User: The target is a DinI-like family protein from Erwinia.

Target sequence: MRVDITLDRKHNLSKEALDDLRAELHRRVLTVFPATKVILRSAAVPAIEMAGFNLASDRETLNQILQEVLKLDPEADYGA

Starting antibody Fv, numbered sequentially along each chain: VH: QITLKESGPTLVKPTQTLTLTCTVSGFSLTDDGVHWIRQPPGKALEWLGVIFGGGIKRYNAAFMSRLTITKDNSKNQVVLTMNNMDPVDTATYYCARLQWKPFIIDYWGQGTLVTVSS VL: DIQMTQSPSSLSASVGDRVTITCKASQDIDKFLAWYQQKPGKAPKLLIYDATNLHTGVPDRFSGSGYGTDFTFTISSLQPEDIATYFCQQDSLLPYTFGQGTKLEIK

Backbone model:
């Protein structure tokens, strides 16, 4: 399983802030989904990719983690 | 006010199945997770497992073959079932809340001592 | 599993003393370490989470520091009500694991 998140660079997060988000995201995701690779980066085009999360309930749980850690809009469609 | 309370038998015979109920108040089981943790007399705490708000369960591999965690969100109850009890399983059993912000165990029940003996 | 090695196992100190307890993780756990107080016959009480953050209602004489593998818990001025066993817990990775504890007594 893999979660690959690209945050919009315009948020202007410091290296330290991005590292803190990465560590927290990694902890929460691996607590619920232990065999998951987690990637968090900052670039011009935001995206979210979820590979290997085939159950709708698993994707919903993962979206709740992302929402809470990254303060993402729950109504937006961040593709999978 | 957040509370958790463990209930169930305090004496169990070897080979029997233990069933403990954690009754929660002040938070929703659809939002927050509940851990089960035990403490053998005079020993360190041992993590048993967790059920998350969405229903996903994770177990300590050392207990996974005989451990089941279930819940009823509408009754505010989380149930621990542990098969084939042995005297080494004598411990105080706690349920504890996992909150999501911050992501920590913040409130514990009072615990219940379960003695496994003939 | 991540082993948590705590020292000392017991400690005697006088009221007003500075008390220091250490905890070492067998692998990098970032900041994801909690400190608990447990009095006889009672449930553990969370004091510190994420290595340094005081939990709500915890007196500021309690503090924590560390990152990675080496962590320190400090009581700046020991009070009589601080008699307890103190232990660390990592919450970086399941299974969560706990130190054996430090029994703190008043001289």
């Amino acid at each position: 399983m893999r979660v690959d998140i690209t945050l919009d660079r315009k948020h202007n997060l410091s290296k330290e802030a991005l590292d803190d988000l990465r560590a927290e995201l990694h902890r929460r995701v691996l607590t619920v989904f232990p065999a998951t690779k987690v990637i968090l980066r900052s670039a011009a085009v935001p995206a979210i990719e979820m590979a290997g999360f085939n159950l709708a309930s698993d994707r919903e749980t993962l979206n709740q983690i992302l929402q809470e850690v990254l303060k993402l809009d729950p109504e937006a469609d961040y593709g999978a | 006010q957040i509370t958790l309370k463990e209930s169930g038998p305090t004496l169990v015979k070897p080979t029997q199945t233990l069933t403990l109920t954690c009754t929660v108040s002040g938070f929703s089981l659809t939002d927050d997770g509940v851990h089960w943790i035990r403490q053998p007399p005079g020993k360190a705490l041992e993590w048993l497992g967790v059920i998350f708000g969405g229903g996903i369960k994770r177990y300590n591999a050392a207990f996974m073959s005989r451990l089941t965690i279930t819940k009823d969100n509408s009754k505010n109850q989380v149930v621990l079932t542990m098969n084939n009890m042995d005297p080494v399983d004598t411990a105080t059993y706690y349920c504890a809340r996992l909150q999501w912000k911050p992501f920590i165990i913040d409130y514990w029940g009072q615990g219940t001592l379960v003695t496994v003996s003939s | 599993d991540i082993q948590m090695t705590q020292s000392p196992s017991s400690l005697s100190a006088s009221v007003g003393d500075r008390v220091t307890i250490t905890c070492k993780a067998s692998q990098d756990i970032d900041k994801f370490l909690a400190w608990y107080q447990q009095k006889p016959g009672k449930a553990p009480k969370l004091l510190i989470y994420d290595a340094t953050n005081l939990h709500t209602g915890v007196p500021d004489r309690f503090s924590g520091s560390g990152y990675g593998t080496d962590f320190t818990f400090t009581i700046s001025s020991l009070q009589p009500e601080d008699i307890a066993t103190y232990f660390c817990q990592q919450d970086s990775l399941l299974p969560y694991t706990f130190g054996q504890g430090t029994k703190l007594e008043i001289k």

Reply: Every structure and outcome discussed here is a model's prediction, plausible but not verified by measurement.

User: What does heavy-chain R58M do?

Reply: Heavy-chain Arg58, in CDR-H2, hydrogen-bonds to the backbone of target Val32 and rests against Pro34. With methionine, predicted affinity falls sharply, and the starting design remains the incumbent. No reliable binding pose emerges, perhaps because methionine cannot donate that hydrogen bond.

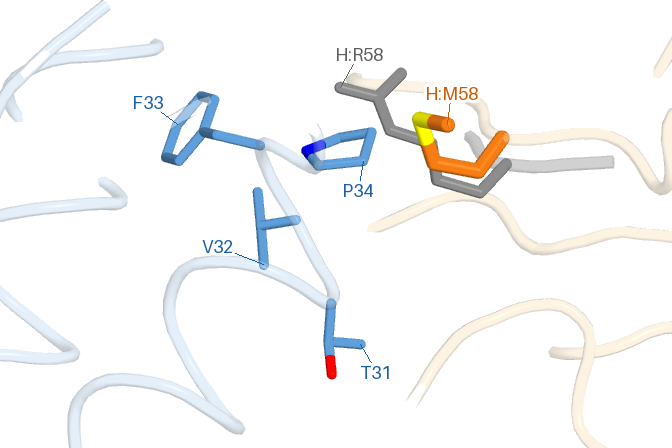
Heavy-chain R58M, with the old side chain gray, the new one orange, and target Thr31, Val32, Phe33 and Pro34 blue. Here and below, any dashes link polar atoms that lie close in one sampled model; the description keeps to bonds found in a majority of the models.

User: How about light-chain F32I?

Reply: This CDR-L1 phenylalanine lies against Ala23, Glu24 and Arg27 on a target helix. The mutation is predicted to be very harmful. The mutant cannot be placed with confidence, and a branched side chain may be a poor substitute for a flat ring spanning that surface.

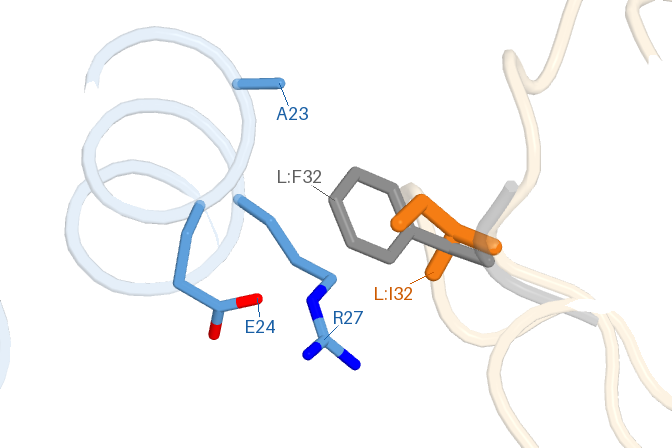
Light-chain F32I, overlaid on the earlier pose, beside target Ala23, Glu24 and Arg27.

User: And heavy-chain F52Y?

Reply: Phe52, in CDR-H2, touches target Thr31 and Val32. The modelled interface deteriorates, so phenylalanine stays. Tyrosine keeps the Val32 contact and hydrogen-bonds to the Thr31 backbone, but neither it nor heavy-chain Phe103 now packs against Thr31. The added bond apparently does not repay the lost packing.

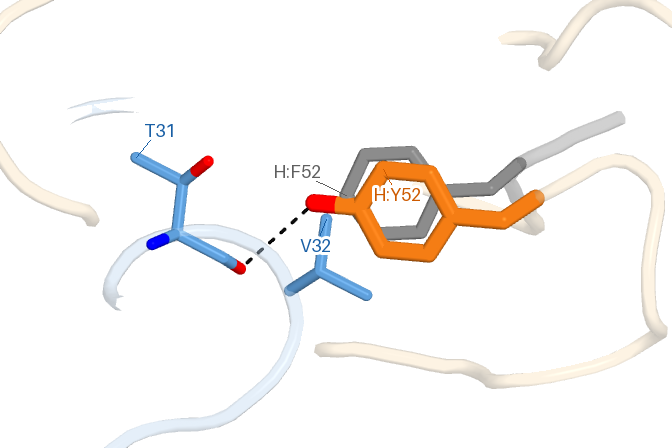
Heavy-chain F52Y beside target Thr31 and Val32.

User: What happens with heavy-chain R58I?

Reply: This replaces the arginine that bonds to the target's Val32 backbone and touches Pro34. Predicted affinity falls steeply. There is no dependable pose to inspect, but isoleucine, like methionine, lacks a side-chain donor, which suggests that this position needs one.

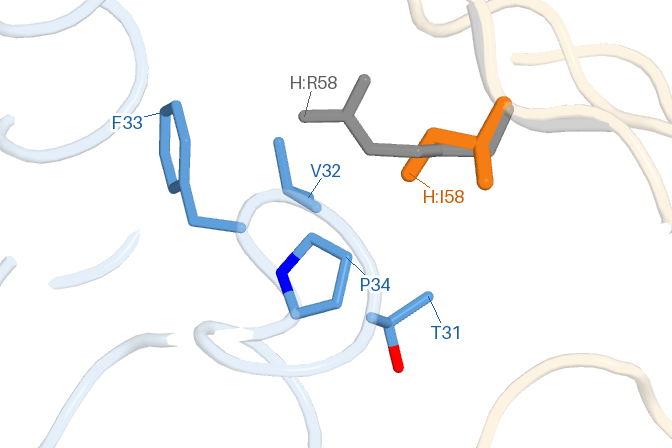
Heavy-chain R58I, overlaid on the earlier pose, with target Thr31 through Pro34.

User: What if heavy-chain F103S is combined with light-chain L94N?

Reply: Phe103, in CDR-H3, lies against target Arg27, Arg28 and Thr31 and makes a backbone hydrogen bond to Arg27. Leu94, in CDR-L3, also touches Thr31. The pair is predicted to be very harmful and is dropped. No convincing pose forms. Losing nonpolar cover around Thr31 is a plausible cause, though the blame cannot be divided between the mutations.

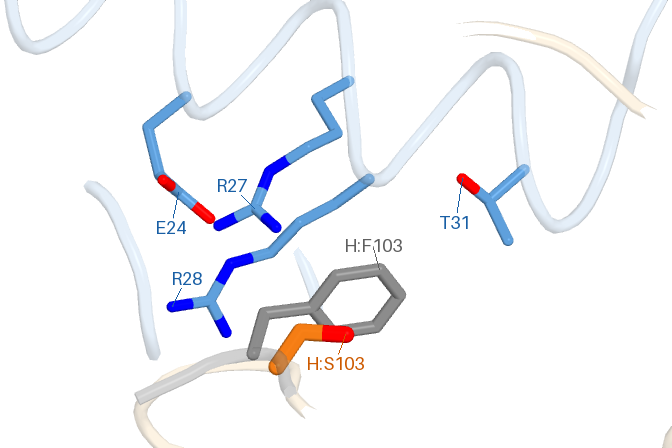
Heavy-chain F103S, overlaid on the earlier pose, with target Glu24, Arg27, Arg28 and Thr31.

User: How does heavy-chain R58N fare?

Reply: Again the outgoing arginine bonds to the target's Val32 backbone and leans on Pro34. Predicted affinity rises, and this mutant becomes the incumbent. Asparagine preserves those contacts and adds a hydrogen bond to the target's Thr31 backbone, while heavy-chain Trp100 gains contact with Val32. A short amide probably suits the backbone carbonyls typically exposed at the end of a helix.

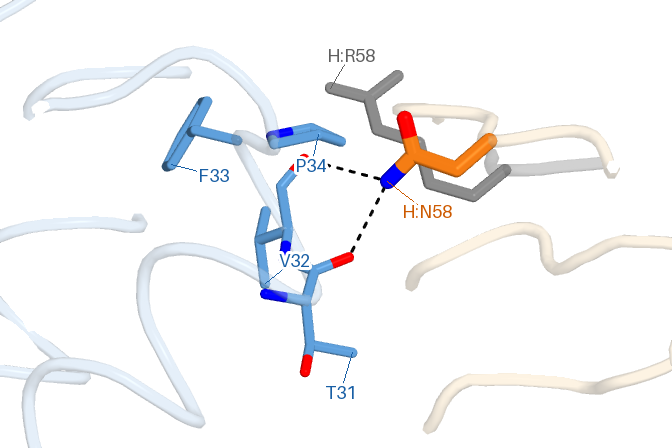
Heavy-chain R58N with target Thr31, Val32, Phe33 and Pro34.

User: What about heavy-chain F52T with heavy-chain N58W?

Reply: Phe52 covers target Thr31 and Val32, while Asn58 bonds to their backbone and touches Pro34. The modelled interface deteriorates badly, and the incumbent stands. The mutant has no trustworthy pose. Threonine may cover too little, or tryptophan may crowd the helix end, but the pair does not separate these possibilities.

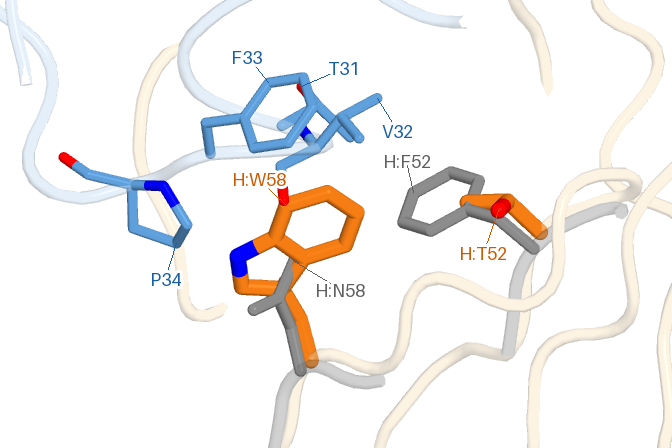
Heavy-chain F52T and N58W, overlaid on the earlier pose, with target Thr31 through Pro34.

User: And light-chain D30H together with light-chain D50T?

Reply: Asp30, in CDR-L1, only grazes target Ala23. Asp50, in CDR-L2, forms a salt bridge with target Arg27 but sits near the similarly charged Glu24. The modelled interface improves, and both mutations join heavy-chain Asn58 in the incumbent.

Light-chain His30 settles against Ala23, while Thr50 has no lasting target contact. Heavy-chain Trp100 gains packing with target Gln64 and a hydrogen bond to Glu68, but loses its backbone bond to Arg28. Removing negative charge near an acidic stretch of helix may outweigh the lost salt bridge, although neither mutation can be credited alone.

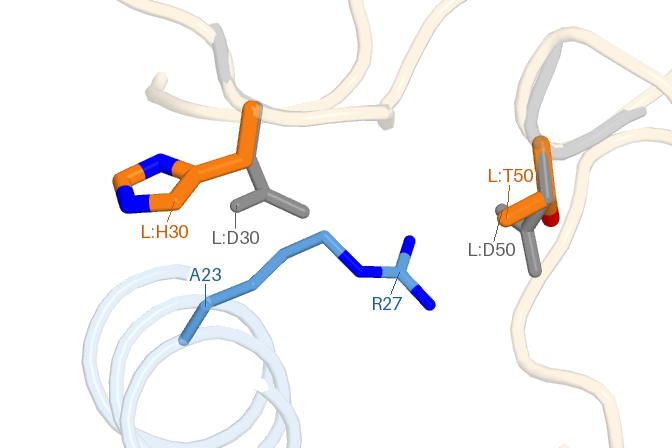
Light-chain D30H and D50T with target Ala23 and Arg27.

User: What does heavy-chain F103Y do?

Reply: Phe103 sits against target Arg27, Arg28 and Thr31, with a backbone hydrogen bond to Arg27. Predicted affinity falls a long way, so phenylalanine is retained. Tyrosine touches the same residues but loses the backbone bond, while light-chain Tyr67 gains a hydrogen bond to target Asp20. Accommodating the hydroxyl may push the loop out of position.

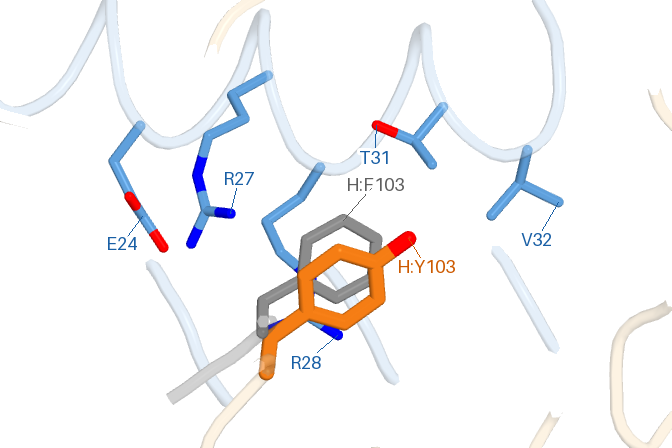
Heavy-chain F103Y with target Glu24, Arg27, Arg28, Thr31 and Val32.

User: How about light-chain L94I?

Reply: Leu94 rests on target Thr31. The mutation is predicted to be harmless but no real gain, leaving the incumbent in place. Isoleucine touches both Thr31 and Pro34, and light-chain Tyr96 gains a hydrogen bond to Thr31. A nonpolar side chain of the same size seems to do the same job, and the extra contacts bring no evident benefit.

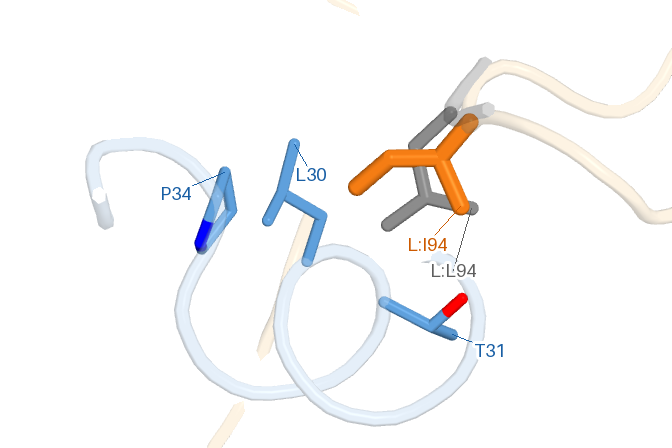
Light-chain L94I with target Leu30, Thr31 and Pro34.

User: And light-chain Y96S?

Reply: In the incumbent, this CDR-L3 tyrosine merely brushes target Thr31. The modelled interface deteriorates severely, and the mutation is discarded. Serine makes no persistent target contact, though light-chain Asp91 gains a backbone hydrogen bond to target Arg27. The contacts do not explain so large a loss; the ring may support the neighbouring loops.

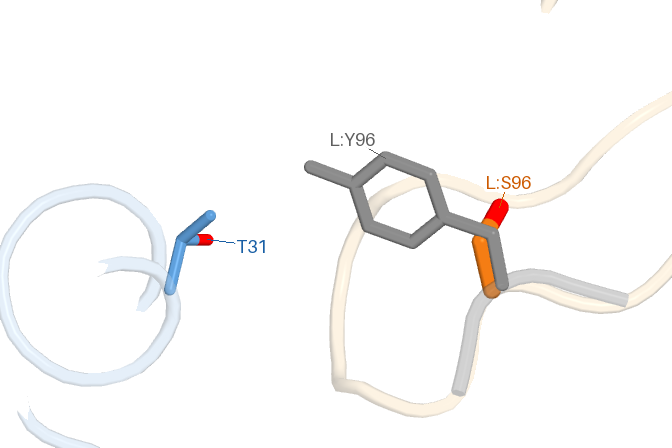
Light-chain Y96S beside target Thr31.

User: What comes of pairing heavy-chain N58I with heavy-chain F103E?

Reply: Asn58 bonds to the backbone of target Thr31 and Val32 and touches Pro34. Phe103 covers target Arg27, Arg28 and Thr31, with its backbone bond to Arg27. Together the mutations are predicted to be very harmful. No credible pose results, despite the target arginines that might attract glutamate. Isoleucine at position 58 is already damaging alone in the starting design, so glutamate's share is unclear.

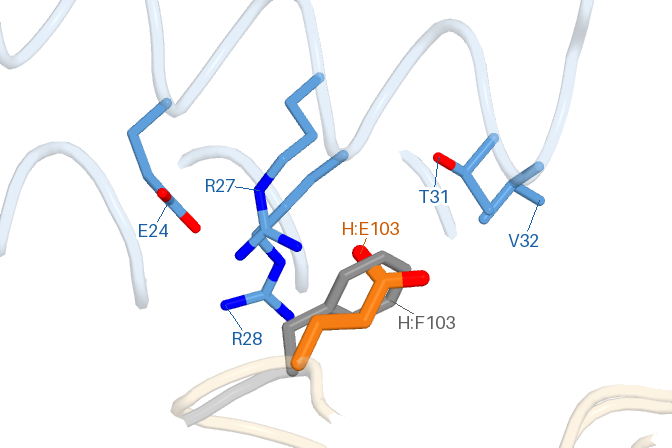
Heavy-chain F103E, overlaid on the earlier pose, with target Glu24, Arg27, Arg28, Thr31 and Val32.

User: How does light-chain L94W fare?

Reply: The leucine being replaced contacts target Thr31. Predicted affinity falls heavily, so leucine stays. Tryptophan finds no stable target contact, although light-chain Tyr67 picks up a hydrogen bond to target Asp20. Since isoleucine is tolerated, the large ring probably does not fit the available space.

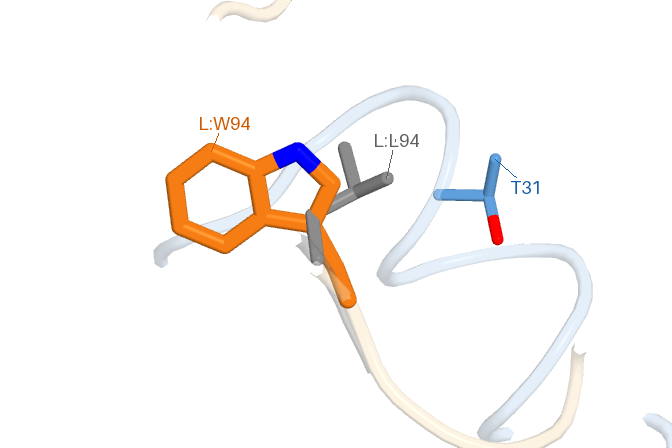
Light-chain L94W beside target Thr31.

User: What about light-chain S92A?

Reply: Ser92, in CDR-L3, scarcely reaches target Arg27. Predicted affinity is essentially unchanged, and the incumbent keeps serine. Alanine makes the same marginal contact, suggesting that the hydroxyl contributes little.

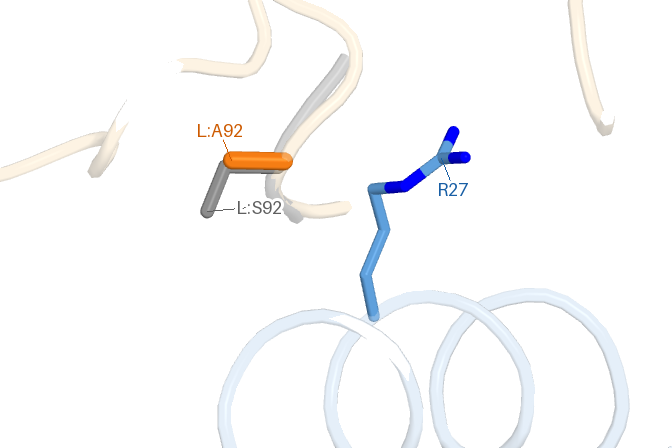
Light-chain S92A beside target Arg27.

User: And heavy-chain P102L?

Reply: Pro102, in CDR-H3, has only a glancing contact with target Arg27. The mutation is predicted to be helpful, and the mutant becomes the incumbent. Leu102 makes a backbone hydrogen bond to Arg27, and heavy-chain Lys101 gains one to target Arg28. Light-chain His30 now touches and hydrogen-bonds to target Asp20, while heavy-chain Trp100 gives up target Gln64 and Glu68.

Proline restricts the backbone and has no amide hydrogen to donate. The gain may therefore owe more to removing proline than to the leucine side chain.

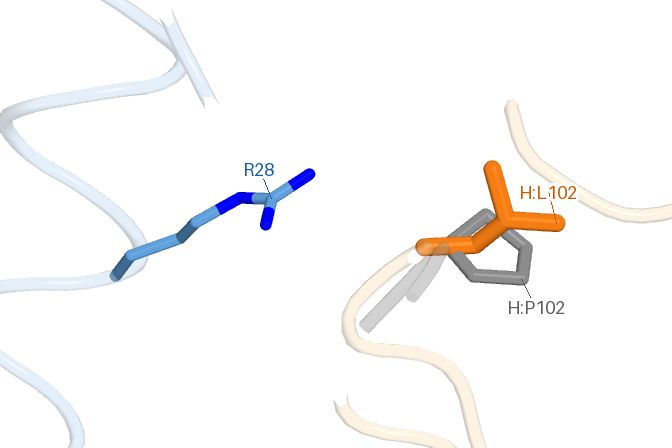
Heavy-chain P102L beside target Arg28.

User: What does heavy-chain N58R do?

Reply: Asn58 bonds to the backbone of target Thr31 and Val32 and sits against Pro34. With arginine restored, predicted affinity holds about level, so the incumbent keeps asparagine. Arginine retains the Val32 bond and Pro34 contact but lacks the Thr31 bond. Heavy-chain Trp100 trades target Val32 for Gln64, and light-chain Asp91 gains a backbone bond to target Arg27. Either donor seems adequate here, so asparagine's earlier advantage may depend on the surrounding sequence.

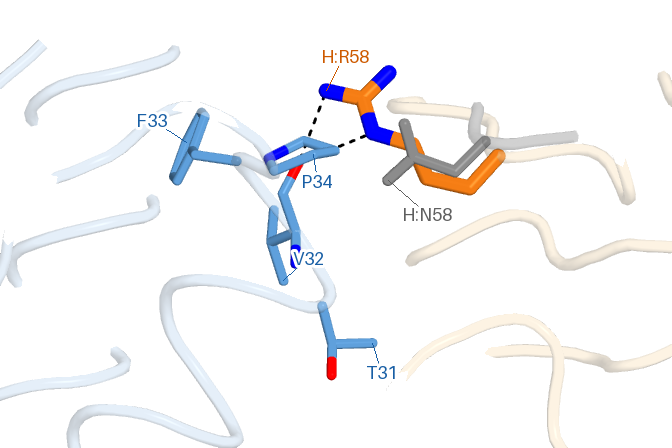
Heavy-chain N58R with target Thr31, Val32, Phe33 and Pro34.

User: Which design comes out best overall?

Reply: It carries heavy-chain R58N and P102L with light-chain D30H and D50T. Its interface is confidently modelled, and its predicted affinity is far above that of the start.

Its sequence: VH: QITLKESGPTLVKPTQTLTLTCTVSGFSLTDDGVHWIRQPPGKALEWLGVIFGGGIKNYNAAFMSRLTITKDNSKNQVVLTMNNMDPVDTATYYCARLQWKLFIIDYWGQGTLVTVSS VL: DIQMTQSPSSLSASVGDRVTITCKASQDIHKFLAWYQQKPGKAPKLLIYTATNLHTGVPDRFSGSGYGTDFTFTISSLQPEDIATYFCQQDSLLPYTFGQGTKLEIK

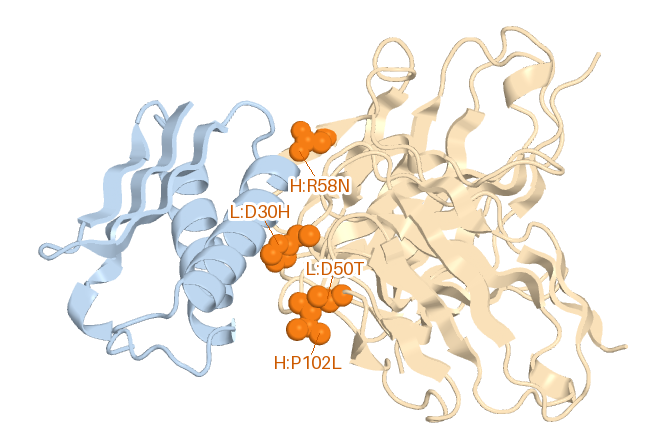
The whole final complex, with the target pale blue, the binder pale orange, and side chains that differ from the start as orange spheres.

User: What does this target want from a binder?

Reply: The predictions favor nonpolar cover along the target helix from Ala23 to Val32, supplied by heavy-chain Phe52 and Phe103, light-chain Phe32, and leucine or isoleucine at light-chain 94. Heavy-chain Ile56 and Trp100 add packing around target Val32, and light-chain Asp91 forms a salt bridge with target Arg27, though no mutant tests these positions.

They also favor hydrogen bonds involving the backbone: asparagine or arginine at heavy-chain 58 for the helix end, and leucine over proline at heavy-chain 102, where CDR-H3 meets target Arg27 and Arg28. Near the target's acidic Asp20 and Glu24, light-chain His30 and Thr50 are preferred as a pair over aspartates.

The predictions argue against methionine or isoleucine at heavy-chain 58, tyrosine at heavy-chain 52 or 103, isoleucine at light-chain 32, and tryptophan at light-chain 94. They also favor keeping light-chain Tyr96, even though it hardly meets the target.